User: A phenylalanine at the very tip of the chain stands out in this mostly helical site on the flagellar protein FlgN, from Cytophagales. How does the nanobody meet it?

Target: MQPRPLPALQQLQQLHDQLLGLSAYLAADQQVMLRLCREAPAELTRLAGLGLTEGWRRQVRASQELLELACREAAQPQPQWQLVLSALKGALYPWAHLPPPRREPFNPVGPHF

Starting nanobody: QVQLVESGGGPVEAGGSLRLSCAASGRYIEHFLLAWFRQAPGKEREFLSVLRWSDGSASIADSVKGRFTMSRDPAKITVYLQMNGLKPEDTAVYYCAANIGWPGIDPRDPSNYNDWGQGTQVTVSS

Co-folded model of the target and the binder:
Amino acid sequence: MQPRPLPALQQLQQLHDQLLGLSAYLAADQQVMLRLCREAPAELTRLAGLGLTEGWRRQVRASQELLELACREAAQPQPQWQLVLSALKGALYPWAHLPPPRREPFNPVGPHF
Amino acid sequence: QVQLVESGGGPVEAGGSLRLSCAASGRYIEHFLLAWFRQAPGKEREFLSVLRWSDGSASIADSVKGRFTMSRDPAKITVYLQMNGLKPEDTAVYYCAANIGWPGIDPRDPSNYNDWGQGTQVTVSS
Repeated sequence: MQPRPLPALQQLQQLHDQLLGLSAYLAADQQVMLRLCREAPAELTRLAGLGLTEGWRRQVRASQELLELACREAAQPQPQWQLVLSALKGALYPWAHLPPPRREPFNPVGPHF
Repeated sequence: QVQLVESGGGPVEAGGSLRLSCAASGRYIEHFLLAWFRQAPGKEREFLSVLRWSDGSASIADSVKGRFTMSRDPAKITVYLQMNGLKPEDTAVYYCAANIGWPGIDPRDPSNYNDWGQGTQVTVSS
């Protein structure tokens, strides 16, 4: 029997899929980013409550910080939508592309960079 | 958002050295990649190097490996490009650029960088 995916992890992966192909310059895509800013925090909080490993907890905290950045920027009168999009990608990508426990997502000596 | 100011450019003789600086500021610097690009007149911007701020690890483009190195000073929130063995073909405007990093980002693509400095001119004479 395969391990069942965590519901919060499944939801974050679905939110990440909605980022695929978005443009920071299209109003419709900006609305998608706003919705992600509203929906993602609860899922990250659920993952934080699981407390699986220290590496897991550190990654949740990093995602939470980037999501906070995205949400604050998106709430500005004239948001820098490229920054919002980049921060959302940084917050959500680790959960769609979980690395092995001994690899870090931002290691510059890794397979890509 | 990160604000970037380059300095250290200028004229230099072939075979000489320069160290470029890029002073950075911003709240979320720990999540950022900082990169050096250059652009000669009439050419596309060329990737030179990138550094991950969180741990200072860096990568250098093959075309300048062995001559250029990238580093940081965390106390000054500054990255450097040390350029040795300079050649006339190194003449260009050198730019510092920044963006939030994620594992799938291609650091060589200028379109992945939201924040750019104004650039500093390096001119290498024969």

Model: Binder V50, S59 and P107 gather around that residue, target F113. On the helices, binder I100 lies against target L66, L69, S86 and A87, and binder W102 against target K89 and Y93. Numbering runs sequentially along each chain, without an antibody scheme. All structures and outcomes here are computed predictions, untested by experiment.

User: Each step mutates the incumbent, the best binder so far. What do R52L and S59M do to the starting design?

Model: They are expected to hurt. In CDR2, R52 grazes target F106 and S59 rests on target F113. The mutant has no reliable placement, so its contacts cannot explain the loss.

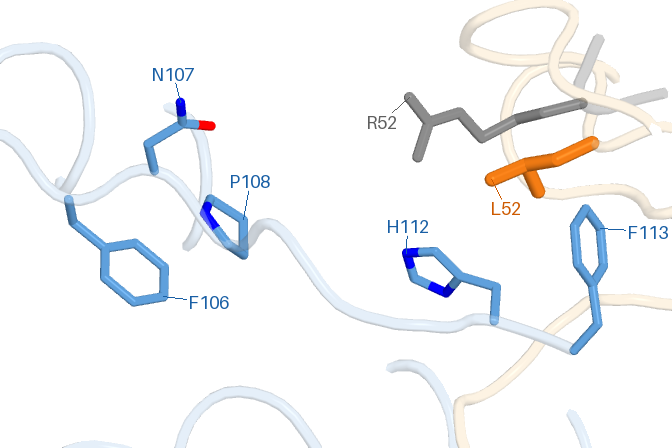
R52L near target F106 and F113, with the old side chain gray, the new one orange and target residues blue. Throughout, dashed lines are the polar contacts of just the one model drawn; the text counts only contacts that most of the models share.

User: What about D55Y, G101N, I105W and D106G?

Model: This set is also expected to hurt. None of the original residues holds a steady target contact, and the new pose is uncertain, leaving the cause open.

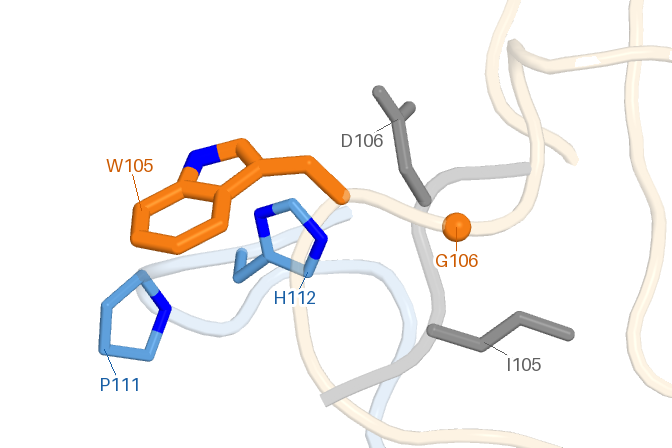
I105W and D106G overlaid on the earlier pose, near target P111 and H112.

User: And I100V with G101Y, in CDR3?

Model: The pair is expected to help, and becomes the incumbent. The smaller V100 keeps target L66, S86 and A87 but releases target L69, while Y101 reaches target F106 where glycine had no steady partner. The pose shifts: binder L33 and V50 also meet target F106, binder Y28 moves its hydrogen bond from target R72 to E68, and binder W102 leaves target Y93. Covering an aromatic ring may explain the gain, though neither mutation is isolated.

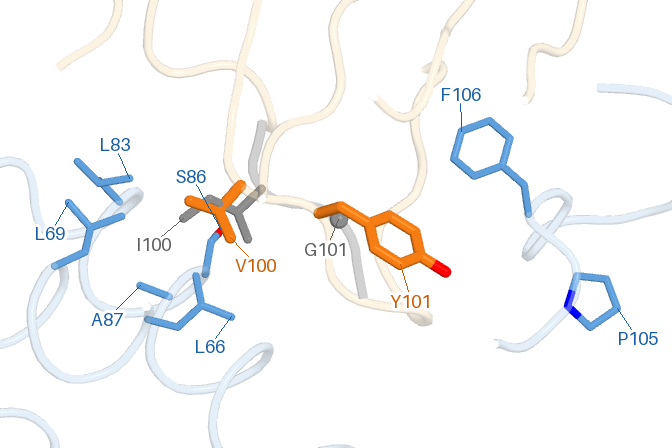
I100V and G101Y with target L66, L69, S86, A87 and F106.

User: How do H31K, S54W, S57I and D106F fare?

Model: They are expected to hurt badly. In the incumbent, H31 of CDR1 nestles against target A62, E65 and L66, hydrogen-bonding to the glutamate, and binder S57 touches target F106. The mutant cannot be placed confidently; lysine may fit the histidine's niche poorly.

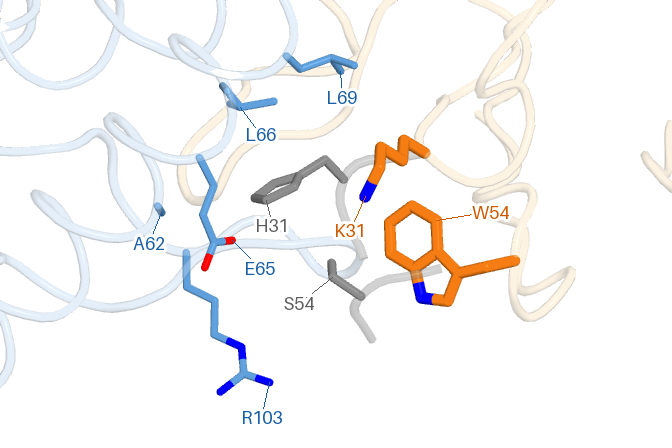
H31K and S54W with target A62, E65, L66 and R103.

User: H31R with S59T?

Model: This too is expected to hurt greatly, with no dependable pose. Binder S59 only brushes target F106 and N107, so losing the histidine is the likelier cause, even though arginine's charge complements target E65.

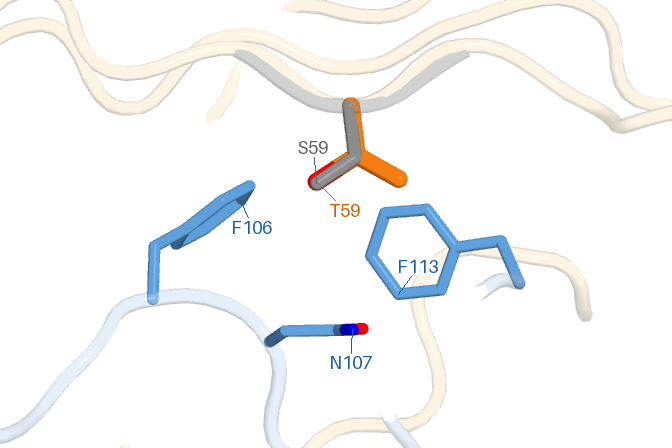
S59T overlaid on the earlier pose, near target F106, N107 and F113.

User: What of S54Y, D55E, S59V and D106V?

Model: Together they are expected to hurt severely. Binder D55 now forms a salt bridge with target R103, whereas the other three have little or no contact. Glutamate's extra length might disturb that pairing, but no trustworthy pose shows it.

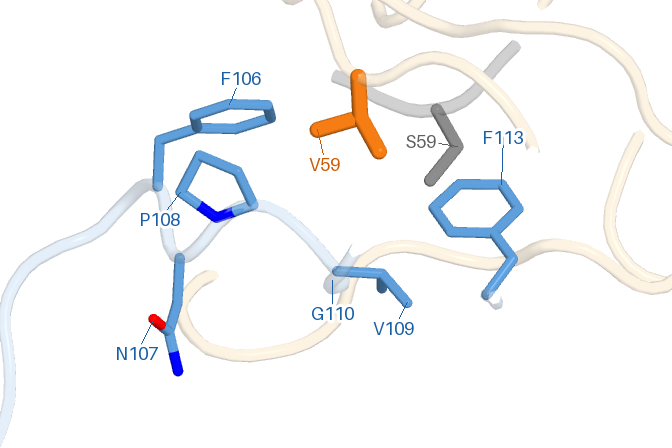
S59V beside target F106, N107, V109 and F113.

User: And L33Y, N99G, Y113T and N114F?

Model: These are expected to help, and are carried forward. Binder position 114 gives up a hydrogen bond to target Q80 and lays a ring against target Q82 and L83, plausibly a better cover for the leucine. G99 loses the hydrogen bond to target S86, Y33 trades target F106 for a brush with target F113, and T113 grazes target Q82. Binder W102 settles on target G90 and Y93, while binder R52 leaves target F106. The credit belongs to the set.

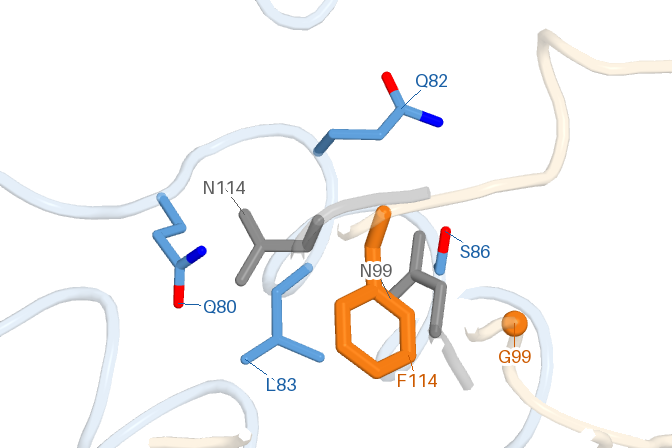
N114F and N99G with target Q80, Q82, L83 and S86.

User: What happens with V50I and D106S?

Model: They are expected to hurt. Binder residue 50 moves from target F113 to target F106 and P108, while binder 106 exchanges one faint contact for another. The pose shifts, perhaps to accommodate isoleucine's extra carbon.

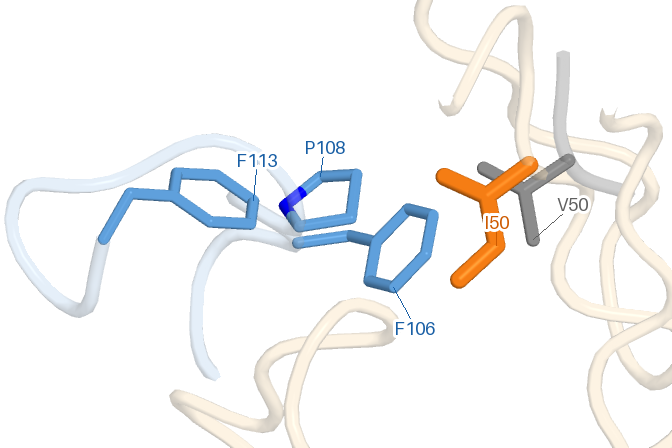
V50I among target F106, P108 and F113.

User: D106E and F114M?

Model: This step is expected to hurt considerably. M114 keeps target L83 but loses target Q82, and E106 no longer grazes target P108. In the shifted pose, binder S111 also loses its backbone hydrogen bond to target Q82. A flexible chain may support this patch less well than a flat ring.

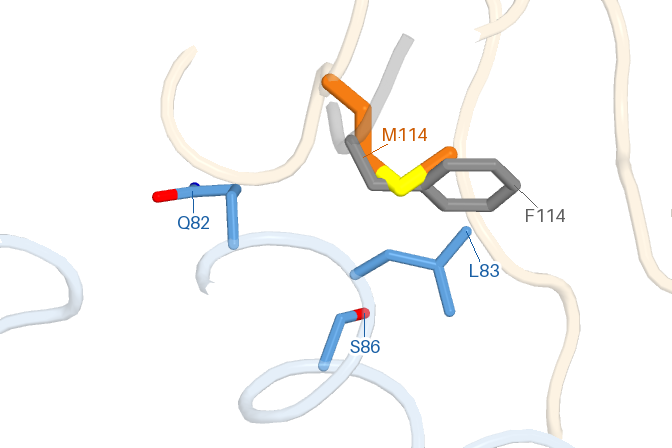
F114M beside target Q82, L83 and S86.

User: How about R27I, S57I, N112R and F114L?

Model: They are expected to hurt sharply. They remove binder R27's salt bridge to target E68, along with its unfavorable closeness to target R72, and take the ring off target Q82 and L83. The other two positions had only faint contacts. Without a reliable pose, blame stays unassigned.

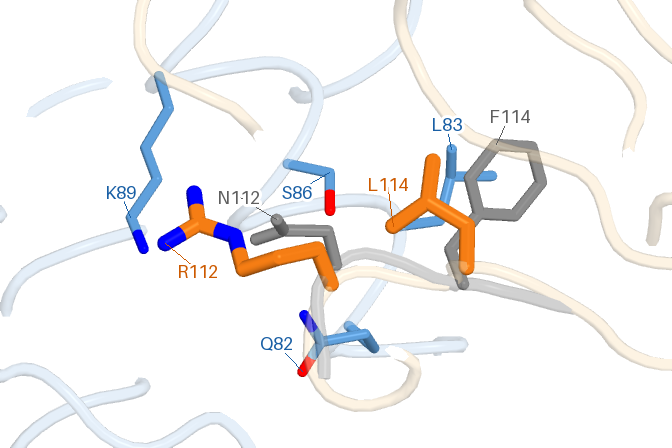
F114L and N112R overlaid on the earlier pose, near target Q82, L83, S86 and K89.

User: Y28I with L51F?

Model: Little change is expected, so the incumbent stays. Isoleucine rests on target L69 as tyrosine does, suggesting that a nonpolar surface suffices there. Binder position 51 has no steady contact either way.

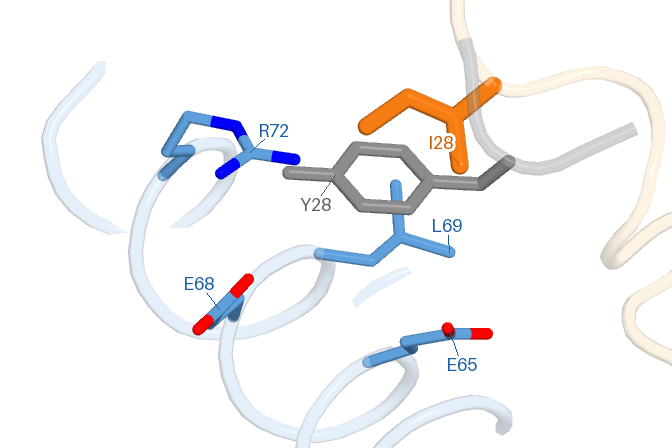
Y28I near target E68, L69 and R72.

User: And S59R with T113L?

Model: The expected effect is neutral, and neither is kept. R59 leans on target V109, replacing light touches on target N107, H112 and F113. Binder L113 skims target Q82, just as threonine does.

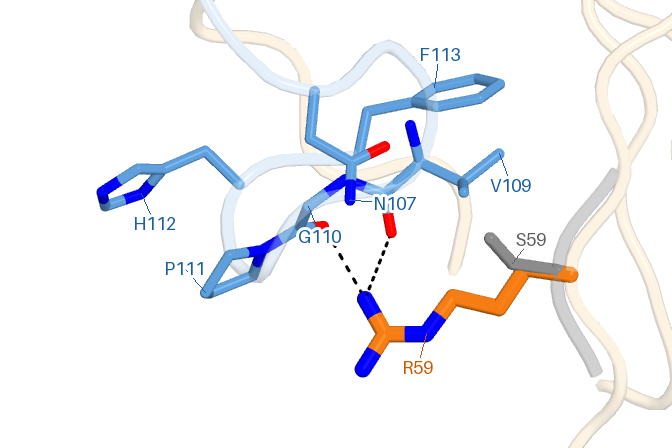
S59R near target N107, V109, H112 and F113.

User: What do R52E and P107T do?

Model: They are expected to make no real difference, and the incumbent stands. E52 removes a repulsion with target R103, but T107 loses proline's contact with target P108, and the shifted pose drops binder S111's backbone bond to target Q82. Gain and loss may cancel.

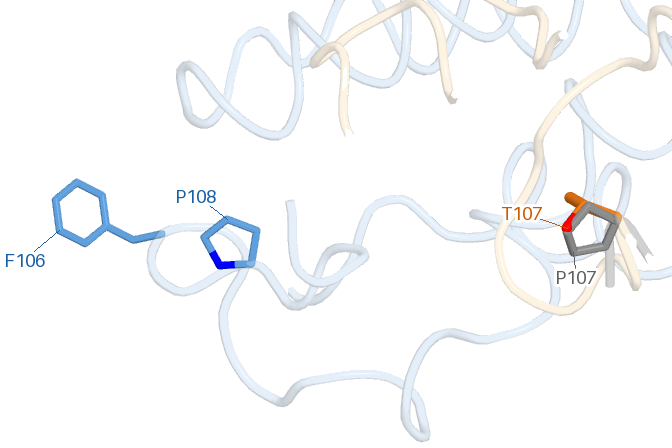
P107T beside target F106 and P108.

User: H31Y and I105F?

Model: The pair is expected to hurt a great deal. Binder I105 has no steady contact, whereas H31 fits against target A62, E65 and L66. No convincing pose emerges; tyrosine may be too large for that spot.

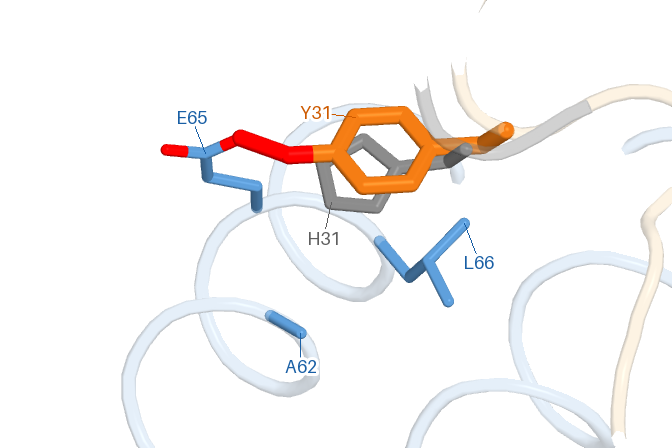
H31Y with target A62, E65 and L66.

User: What about Y101G, G104F, P107F and F114D?

Model: These are expected to hurt heavily. They strip the ring that meets target F106 and F113, replace the proline on target P108, enlarge a glycine near target F106, and introduce a charge where the binder covers target L83. Any could matter, and the pose is unresolved.

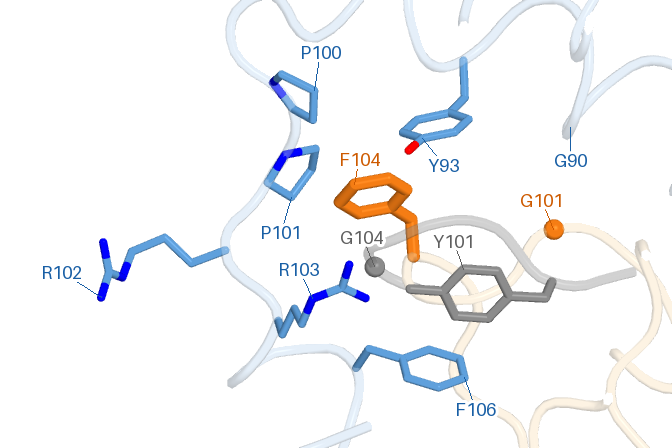
G104F and Y101G overlaid on the earlier pose, near target G90, Y93, R103 and F106.

User: S57G with P103G?

Model: This is expected to leave things about level, and is not adopted. G57 loses a faint touch on target F113, and G103 only skims target Y93, where proline sat firmly. Neither side chain seems essential.

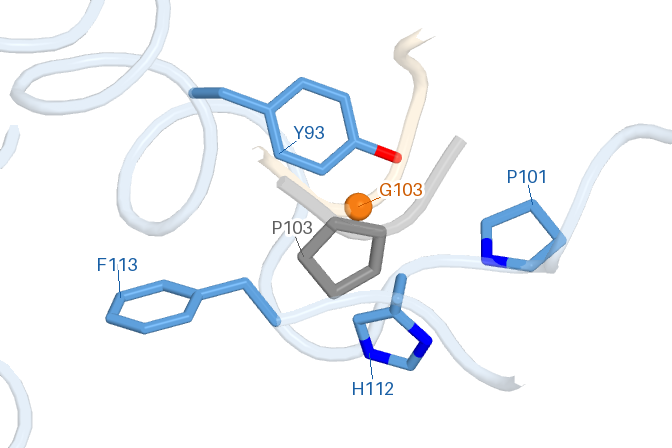
P103G near target Y93, H112 and F113.

User: And S111Q with D115E?

Model: They are expected to help greatly, giving a new incumbent. Q111 keeps the backbone hydrogen bond to target Q82, and E115 hydrogen-bonds to target Q80, which aspartate scarcely reached. As the pose shifts, binder Q1 bonds to the backbone of target Q78, and binder V2 makes a backbone bond to target Q80. Binder H31 loses its bond to target E65 and takes over target L69 from binder F32. Glutamate's reach may organize this polar network, but the mutations are not separated.

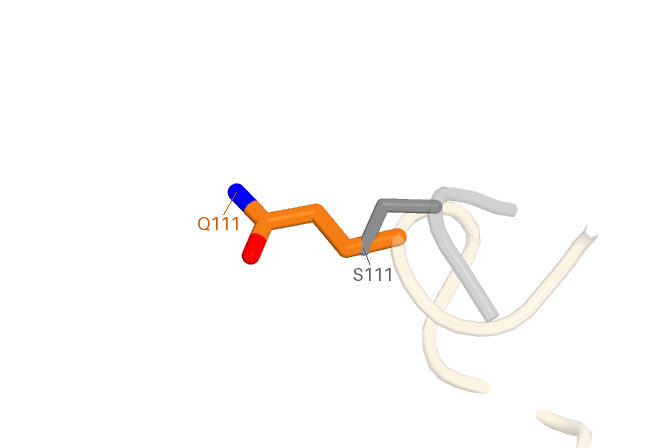
S111Q, with no target residue close enough to draw.

User: Which design is best overall?

Model: This incumbent, predicted to be far better than the start, carries L33Y, N99G, I100V, G101Y, S111Q, Y113T, N114F and D115E.

Final nanobody: QVQLVESGGGPVEAGGSLRLSCAASGRYIEHFYLAWFRQAPGKEREFLSVLRWSDGSASIADSVKGRFTMSRDPAKITVYLQMNGLKPEDTAVYYCAAGVYWPGIDPRDPQNTFEWGQGTQVTVSS

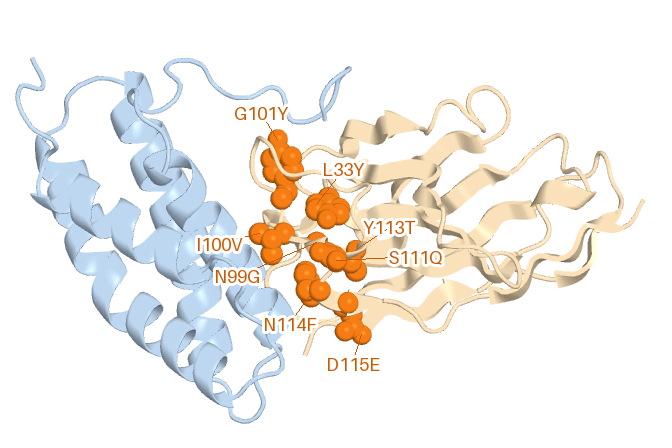
The final complex, target pale blue and binder pale orange, with mutated side chains as orange spheres.

User: What does this target want from a binder?

Model: The predictions favor nonpolar cover along the helices: binder V100 on target L66, S86 and A87, binder W102 on target G90 and Y93, binder F32 and F114 on target L83, and tyrosine or isoleucine at binder 28 on target L69. Binder V50, Y101 and P107 surround target F113. At the polar edge, they favor hydrogen bonds from binder E115, Q111 and the N-terminus to target Q78, Q80 and Q82.

They disfavor lysine, arginine or tyrosine in place of binder H31, and methionine, leucine or aspartate in place of binder F114. Every step that alters binder D106 also loses, which its sparse contacts do not explain. All these mutations come with companions, so each warning is an inference.